Student: Which surface of the target, a Paramecium transmembrane protein, does this minibinder cover?

The target sequence is MYSKTLRNISKIIYNCTQQSKDFGFDAEYLYHPQNPLNFVNGKSILYESQLFNRVRNYYILVTAFGGYVTYFSAKKLYNYQNRSLVGILFYFGILGITFRSMRNIQTQYQRLLIQIDLLPCGRKVLIQYPNIYGLTSSKQIDIATISRPKDVYEKNLQKMEHVFPIIMDMQLQYLHRNPDFIVNKEILPAVMNAKYIKVD

The 78-residue starting binder is SIYDIVLRVVKELGGGVPSSKIYRAIRVSKLLRHNGLALSAENVAELARQIMTEEDEEFLEEVTKLVKDAVEARRAAQ

Predicted complex (target, then binder):
């Protein structure tokens, strides 16, 4: 069964296509670089975190400690002689706190951007971010899908001191507020403002 | 601006719109306009209304695919 929503949106897109006379980019959304772009292996680096290895090491240590606490607490509950309700609640409480803390840390870790590269088409970027296995994941994002949280009036995100939150293809990510991590000081701000890059 | 129009639609609906729907409406509109479709303020507002009032996540994903297909068709015509 087709949704009325899908039909209505298709109609809007069809009407816009018929009304469009130009097959170019809107000038408001296209940035013309003042400095030449240098593509190495099909990429131009815009942003690279210099603290990622340290953050990854802390994540691994915290995860290992959480795993140990979980194992120890589970072993105590398994070997429990059923004499103390307070003891059972104590270890159950430790497990709950440990799981909540580990999930929160995992979420923040996965949001940290490792690297942002501009692709040769000038319309997409390749982002790299950590995964739960301690390795990196990558994803191609259309620059048009980049949004800043202030565009949606999210005050709590504006209070973050050390990172700059940004929405990439409906996915919240963090950039460090350290300007030394910005490799291309001209292009990265244009990309963060969702402007396509003209590549000659 | 696209986000001003989308936020105006949120006010029209009385608030309470999930952030994911707001971001989807902005994403879809920006993708279309960035690729040369003549997306008027009325069309942006209507797109946002349709996305924000739709409760079925499966249809919302089909909307996203429809928009991506339209953008690719536009690029192929260039």
């Amino acid at each position: 069964m087709y949704s009325k929503t899908l039909r209505n949106i298709s109609k809007i897109i069809y009407n816009c296509t018929q009304q469009s006379k130009d097959f170019g980019f809107d000038a408001e959304y296209l940035y013309h670089p003042q400095n030449p772009l240098n593509f190495v292996n099909g990429k131009s680096i815009l942003y690279e975190s210099q603290l990622f290895n340290r953050v990854r090491n802390y994540y691994i240590l915290v995860t290992a400690f959480g795993g140990y606490v979980t194992y120890f607490s589970a072993k105590k509950l398994y070997n429990y002689q059923n004499r103390s309700l307070v003891g059972i609640l104590f270890y159950f409480g430790i497990l709950g706190i440990t799981f909540r803390s580990m999930r929160n840390i995992q979420t923040q870790y996965q949001r940290l951007l490792i690297q942002i590269d501009l692709l040769p088409c000038g319309r997409k970027v390749l982002i790299q971010y950590p995964n739960i296995y301690g390795l990196t994941s990558s994803k191609q994002i259309d620059i048009a899908t980049i949004s800043r949280p202030k565009d949606v009036y999210e005050k709590n995100l504006q209070k973050m001191e050390h990172v700059f939150p940004i929405i990439m293809d409906m996915q919240l990510q963090y950039l460090h507020r350290n300007p030394d991590f910005i490799v291309n000081k001209e292009i990265l701000p244009a990309v963060m403002n969702a402007k396509y890059i003209k590549v000659d | 601006s696209i986000y001003d129009i989308v936020l105006r639609v949120v006010k029209e609906l009385g608030g309470g719109v999930p952030s994911s729907k707001i971001y989807r409406a902005i994403r879809v509109s920006k993708l279309l306009r960035h690729n040369g479709l003549a997306l008027s303020a009325e069309n942006v507002a209507e797109l946002a209304r349709q996305i924000m009032t739709e409760e079925d996540e499966e249809f919302l994903e089909e909307v996203t695919k429809l928009v991506k297909d339209a953008v690719e068709a536009r690029r192929a015509a260039q």

Tutor: It covers two main patches. Binder helices 3 and 4 lie against the target's N-terminal helix, around Leu6, Ile9 and Ile13. Binder helix 2 crosses a patch that includes target Thr145, Met170 and Tyr196. All structures and binding effects here are computed, not measured.

Student: The first round mutates the binder with Arg24Phe and Gln50Tyr. Is that harmful or helpful?

Tutor: Neither, apparently: predicted binding is about the same. Phe24 rests on target Met170 as the arginine does. Tyr50 gives up a hydrogen bond to target Asn8 but adds contact with target Thr5 and Ile12, possibly an even trade. The starting design remains the current lead.

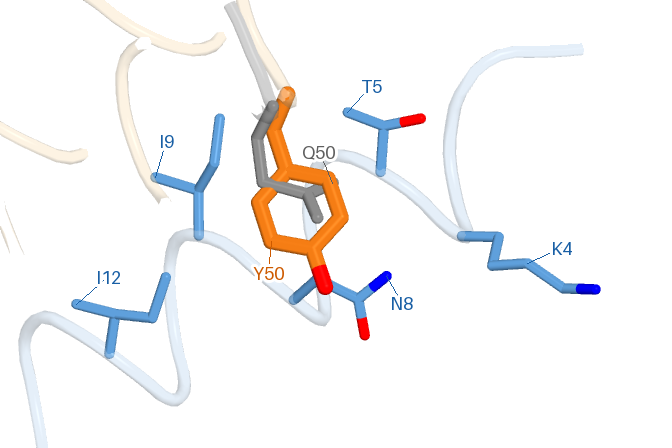
Gln50Tyr near target Thr5, Asn8, Ile9 and Ile12, with the old side chain gray, the new one orange and target residues blue. Throughout, dashed lines are the polar contacts of just the one model drawn; the description keeps to bonds found in a majority of the models.

Student: Does Arg74Asn strengthen or weaken the complex?

Tutor: It weakens it in the prediction, so it is dropped. Arg74, on binder helix 4, hydrogen-bonds to the backbone of target Asp22 and leans on target Phe23. Asparagine may be too short for either, but the variant has no reliable pose to confirm that.

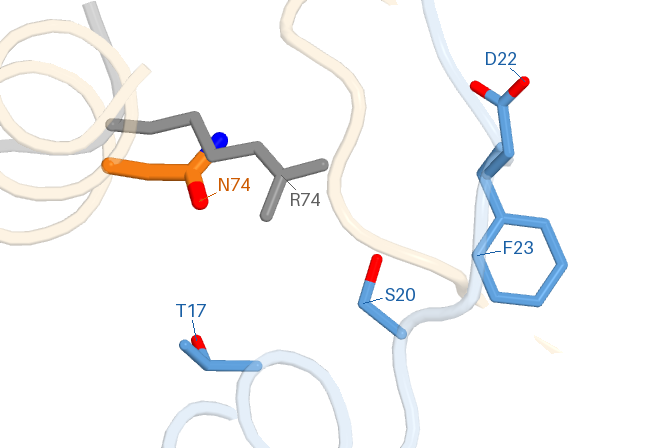
Arg74Asn near target Thr17, Ser20, Asp22 and Phe23.

Student: Arg27Ser: good idea or bad idea for binding?

Tutor: Good idea; predicted affinity rises, and this becomes the current lead. The helix 2 position loses its salt bridge to target Asp169 but still touches target Thr145 and Met170. Binder Leu7 and Ile22 gain contact with target Val152 and Tyr153, respectively, though a few contacts with the target's N-terminal helix go. A smaller side chain may let helix 2 settle more snugly.

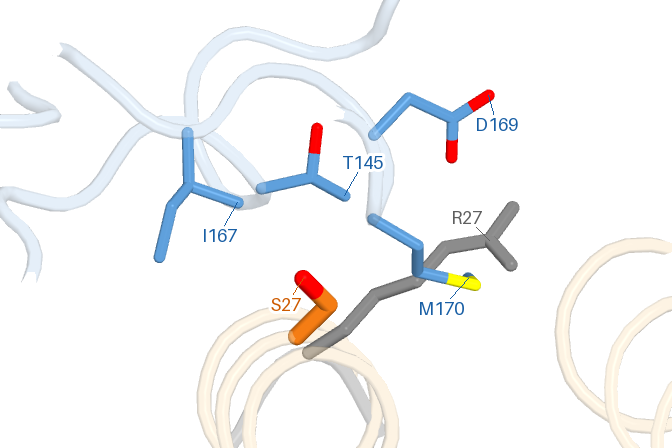
Arg27Ser near target Thr145, Ile167, Asp169 and Met170.

Student: Quick question: do Ser19Val and Ser27Phe make it bind better?

Tutor: No, it is predicted to bind worse, so both serines stay. On binder helix 2, Ser19 hydrogen-bonds to target Glu154 and the backbone of target Tyr153, and valine has no hydroxyl to offer. Phenylalanine might crowd target Thr145 and Met170. With the pose uncertain, either could be responsible.

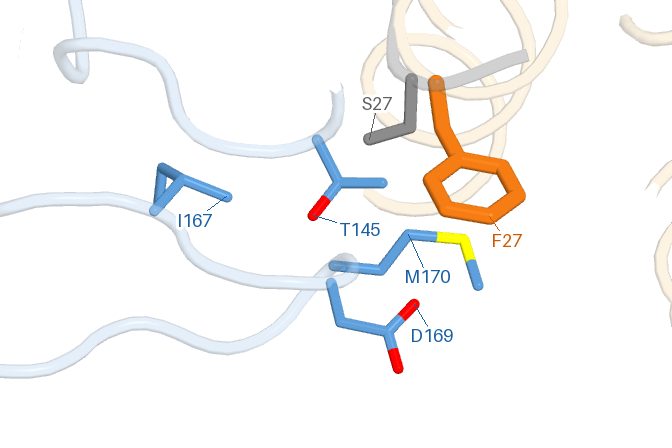
Ser27Phe near target Thr145, Ile167, Asp169 and Met170.

Student: Does it bind the target better with Arg33Val and Arg75Lys?

Tutor: No, far worse by prediction, and the pair is discarded. Binder Arg33, on helix 2, packs against target Tyr29 and hydrogen-bonds to it. Binder Arg75, on helix 4, forms a salt bridge with target Asp142 and a hydrogen bond with target Tyr196, despite the target's positive Arg123 nearby. The variant cannot be placed confidently, but valine lacks arginine's reach, and lysine keeps the charge without the broad hydrogen-bonding head.

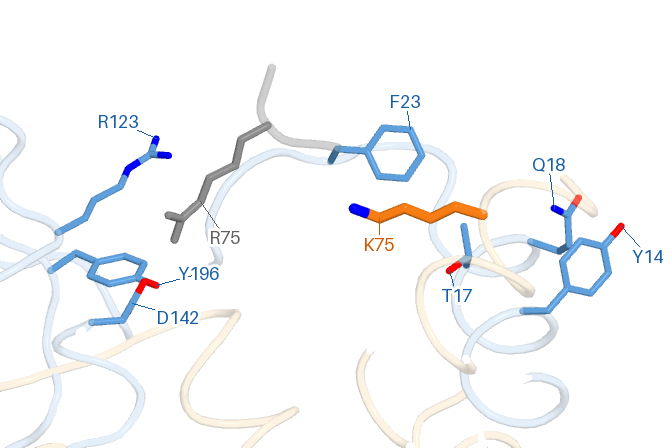
Arg75Lys laid onto the earlier design's pose, near target Phe23, Arg123, Asp142 and Tyr196.

Student: Are Gly36Ser and Leu47Trp harmful or helpful?

Tutor: Very harmful, the prediction suggests, so neither is kept. Gly36, in a binder loop, makes a backbone hydrogen bond to target Ser20, while Leu47 on binder helix 3 touches target Ile9. No dependable pose emerges. Serine could strain the turn, or tryptophan could be too bulky.

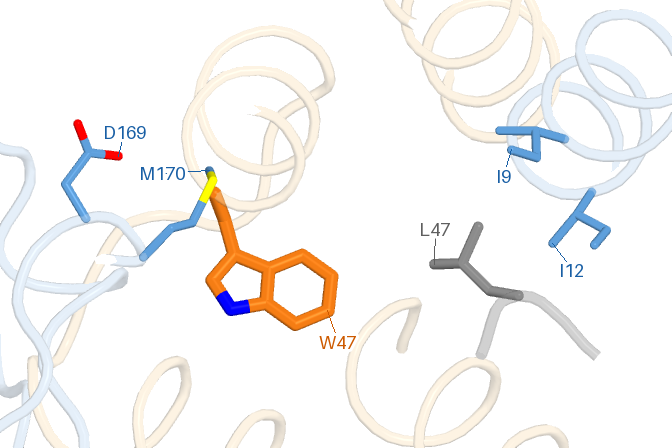
Leu47Trp laid onto the earlier design's pose, near target Ile9, Ile12, Asp169 and Met170.

Student: Does Gly36Thr alone strengthen or weaken the complex?

Tutor: It greatly weakens the modelled complex, so glycine stays. The new pose is unclear, but glycine allows backbone angles that branched threonine resists. The loop plausibly needs that freedom to reach target Ser20.

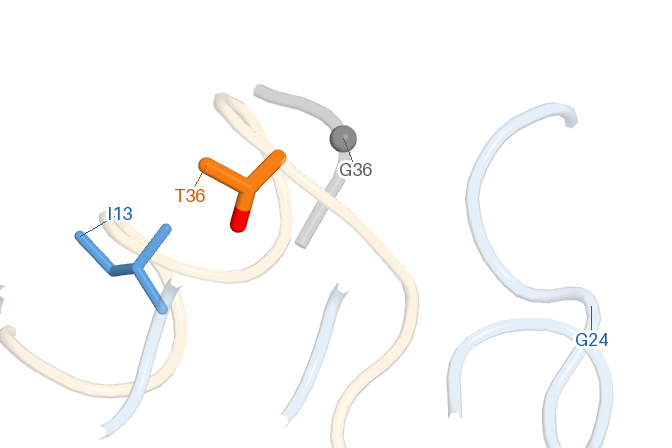
Gly36Thr near target Ile13 and Gly24.

Student: Tyr3Glu: good idea or bad idea?

Tutor: Good idea; computed affinity rises, and it joins Arg27Ser in the current lead. On binder helix 1, tyrosine lies against target Ser147 and Lys150, whereas glutamate only grazes them. Packing at this position doesn't explain the gain, but a negative charge may suit the target's nearby Arg148 and Lys150.

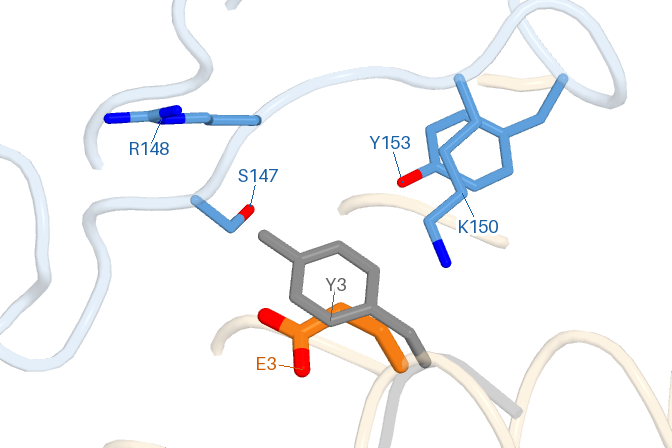
Tyr3Glu near target Ser147, Arg148, Lys150 and Tyr153.

Student: Do His34Leu and Glu54Ile make it bind better?

Tutor: No, predicted binding falls sharply, and both are dropped. Binder His34, on helix 2, nestles among target Tyr29, Ala144, Ala194 and Tyr196, hydrogen-bonding to the Ala194 backbone. Leucine touches only the first two. In a binder loop, Ile54 still meets target Thr5 but loses glutamate's hydrogen bond to it. Both swaps remove a polar interaction, so either may contribute.

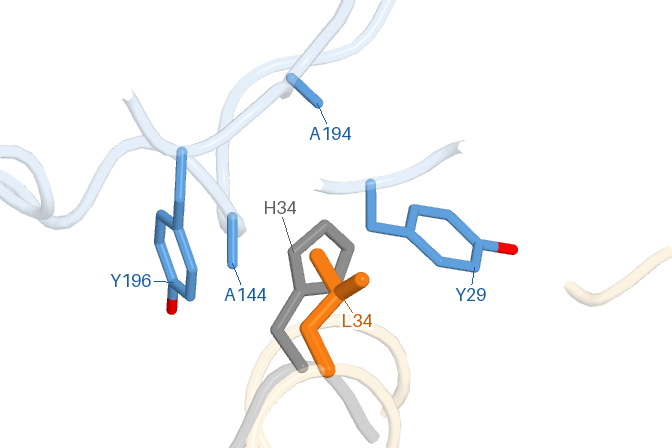
His34Leu near target Tyr29, Ala144, Ala194 and Tyr196.

Student: Does it bind better with Phe59Tyr?

Tutor: No, about the same in the prediction, so the current lead stands. On binder helix 4, phenylalanine touches target Ser3, and tyrosine also reaches target Met1 and Tyr2. Chain ends are often mobile, which may make those additions worth little.

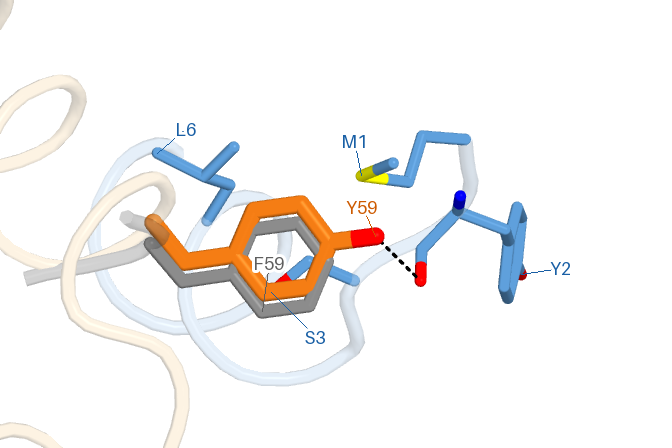
Phe59Tyr near target Met1, Tyr2, Ser3 and Leu6.

Student: Is Arg74Phe harmful or helpful?

Tutor: Neither, apparently; expected binding holds, and the mutation is not kept. The hydrogen bond to target Asp22 gives way to packing against target Thr17 and Ser20. Arginine thus seems replaceable, with the ring perhaps compensating in a way asparagine cannot.

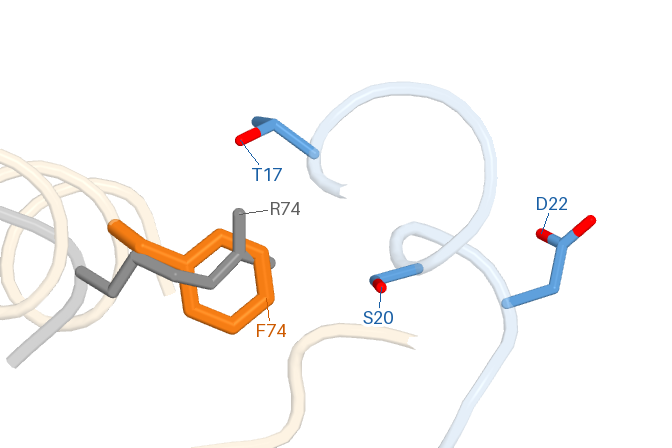
Arg74Phe near target Thr17, Ser20 and Asp22.

Student: Do Leu66Arg and Arg75Asp strengthen or weaken the complex?

Tutor: They weaken it severely, as modelled, and are set aside. Leu66 on binder helix 4 sits against target Ser10 and Ile13, where a charge may be costly to bury. Binder Asp75 would face the target's negative Asp142, arginine's salt-bridge partner. Both explanations are inferences, since this variant lacks a trustworthy pose.

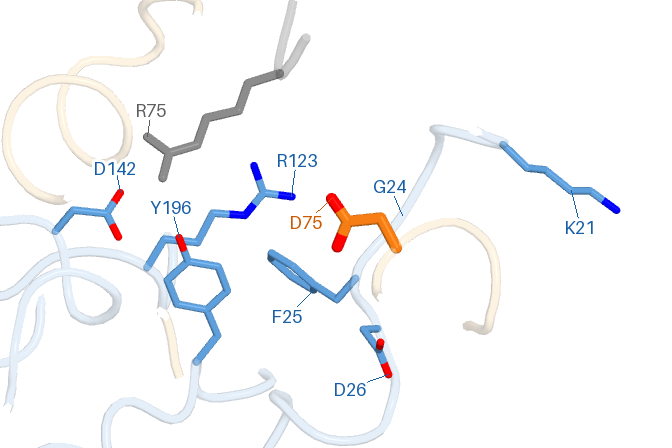
Arg75Asp laid onto the earlier design's pose, near target Arg123, Asp142 and Tyr196.

Student: Leu39Ile: good idea or bad idea?

Tutor: Neither, really. Predicted binding holds steady, and leucine stays. This loop residue goes from brushing target Cys16 to packing against it, but binder Glu62 and Val63 lose touch with target Leu6, perhaps cancelling any benefit.

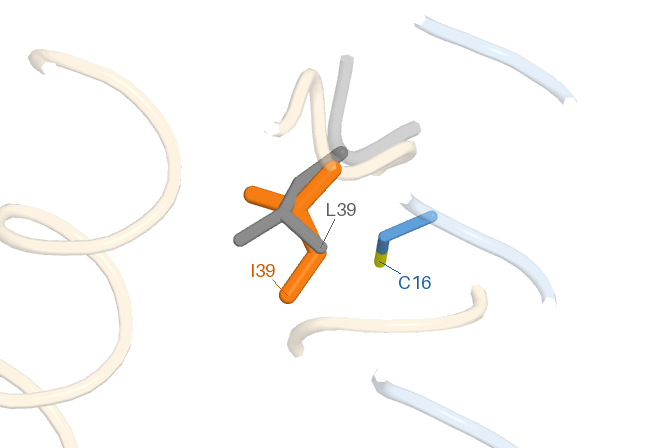
Leu39Ile beside target Cys16.

Student: Do Arg24Met and Leu31Thr make it bind better?

Tutor: No, computed binding is far worse, so the current lead is unchanged. Both sit on binder helix 2. Met24 preserves the contact with target Met170. Leu31 packs against target Asp142 and Thr145, whereas the shorter threonine only skims target Ala144 and Thr145. That lost packing is the likelier cause, though this round doesn't isolate it.

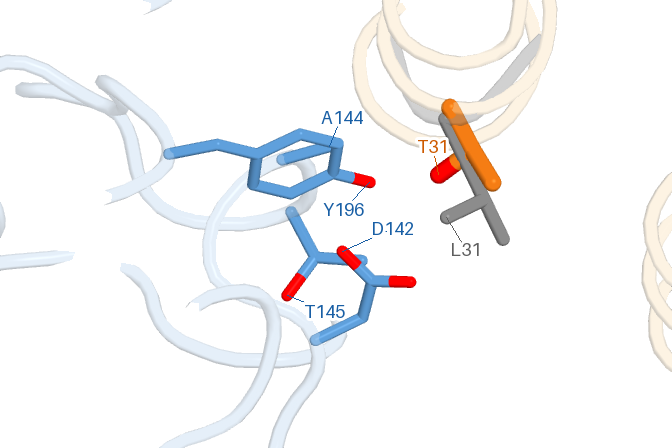
Leu31Thr near target Asp142, Ala144, Thr145 and Tyr196.

Student: Does it bind better with Val28Leu and Phe59Val?

Tutor: Yes, far better by prediction, and both enter the current lead. On binder helix 2, Val28 has no steady target contact, but the longer leucine reaches the target's hydrophobic Met170. Binder Val59 keeps contact with target Ser3 and adds Thr5. Binder Glu3 and Ser27 also gain hydrogen bonds, to target Ser147 and the Thr145 backbone respectively. The whole interface may seat better, but neither mutation can take the credit alone.

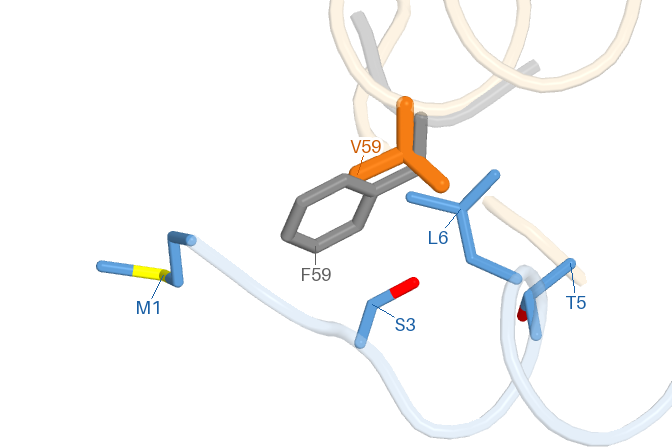
Phe59Val near target Met1, Ser3, Thr5 and Leu6.

Student: Are Asn43Tyr and Arg74His harmful or helpful?

Tutor: Neither, apparently; modelled binding is similar, and they are not carried forward. Tyr43 on binder helix 3 keeps asparagine's contacts with target Ile12 and Cys16 and adds Asn15. Binder Arg74 hardly engages the target in the current lead, and histidine merely brushes target Ser20, so there may be little to lose.

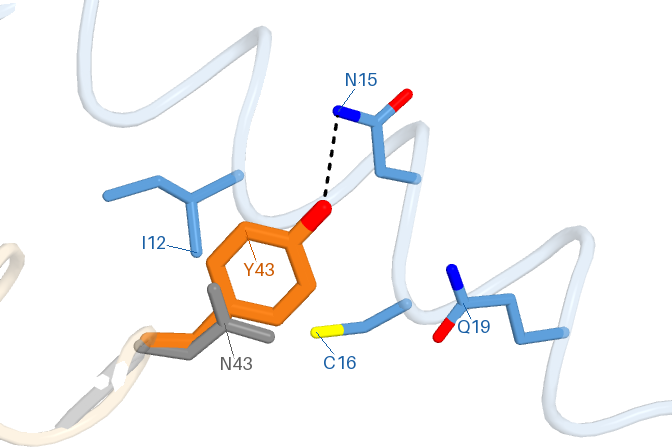
Asn43Tyr near target Ile12, Asn15, Cys16 and Gln19.

Student: Do Leu28Phe and Arg33Lys strengthen or weaken the complex?

Tutor: They weaken it greatly in the prediction and are rejected. Binder Phe28 still meets target Met170, but binder Lys33 scarcely reaches target Tyr29, which arginine packs against. The recently gained hydrogen bonds to target Ser147 and Thr145 disappear. The ring may displace helix 2, lysine may be a poor substitute for arginine's flat head, or both.

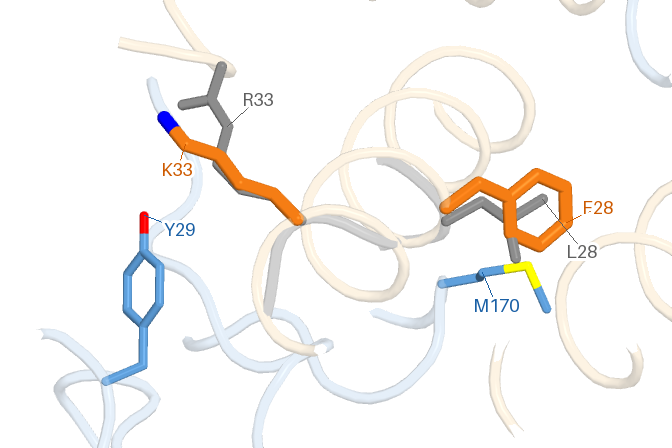
Leu28Phe and Arg33Lys with target Tyr29 and Met170.

Student: Which design ranks highest overall?

Tutor: The one carrying Tyr3Glu, Arg27Ser, Val28Leu and Phe59Val. It is predicted to bind far better than the start, with a confidently modelled interface.

Its sequence is SIEDIVLRVVKELGGGVPSSKIYRAISLSKLLRHNGLALSAENVAELARQIMTEEDEEVLEEVTKLVKDAVEARRAAQ

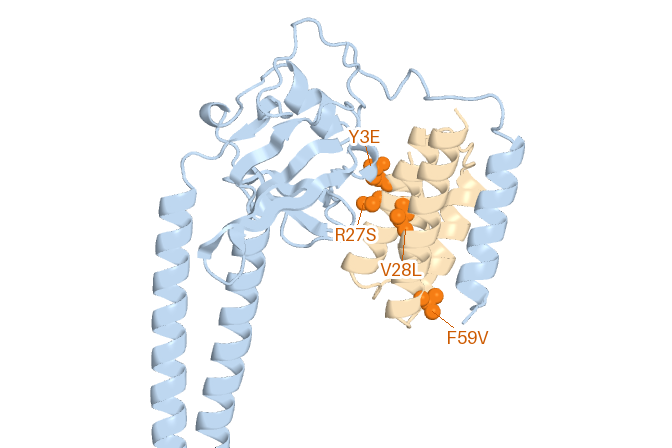
The final complex, with the target pale blue, the binder pale orange and side chains that differ from the start as orange spheres.

Student: So what does this target want from a binder?

Tutor: The predictions favor a close-fitting helix 2, with a small serine at 27 and, on helix 1, a glutamate at 3 near the target's positive charges. They also favor binder Leu28 against target Met170, paired with binder Val59 near the target's N-terminus. Aliphatic binder residues Leu47, Val63 and Leu66 cover the target's first helix.

They favor keeping the binder's loop Gly36 as well. On the less certain evidence of paired mutations, the binder should retain Ser19 and His34 for hydrogen bonds, Leu31 for packing, Arg33 against target Tyr29, and Arg75 against target Asp142 and Tyr196.

They argue against threonine at 36 and asparagine at 74, and more tentatively against aromatic bulk at 27, 28 or 47 and charge at 66. Extra contact at binder positions 39, 43 or 50 brings no evident predicted gain, so a snug fit with its polar partners intact seems to matter more than added surface.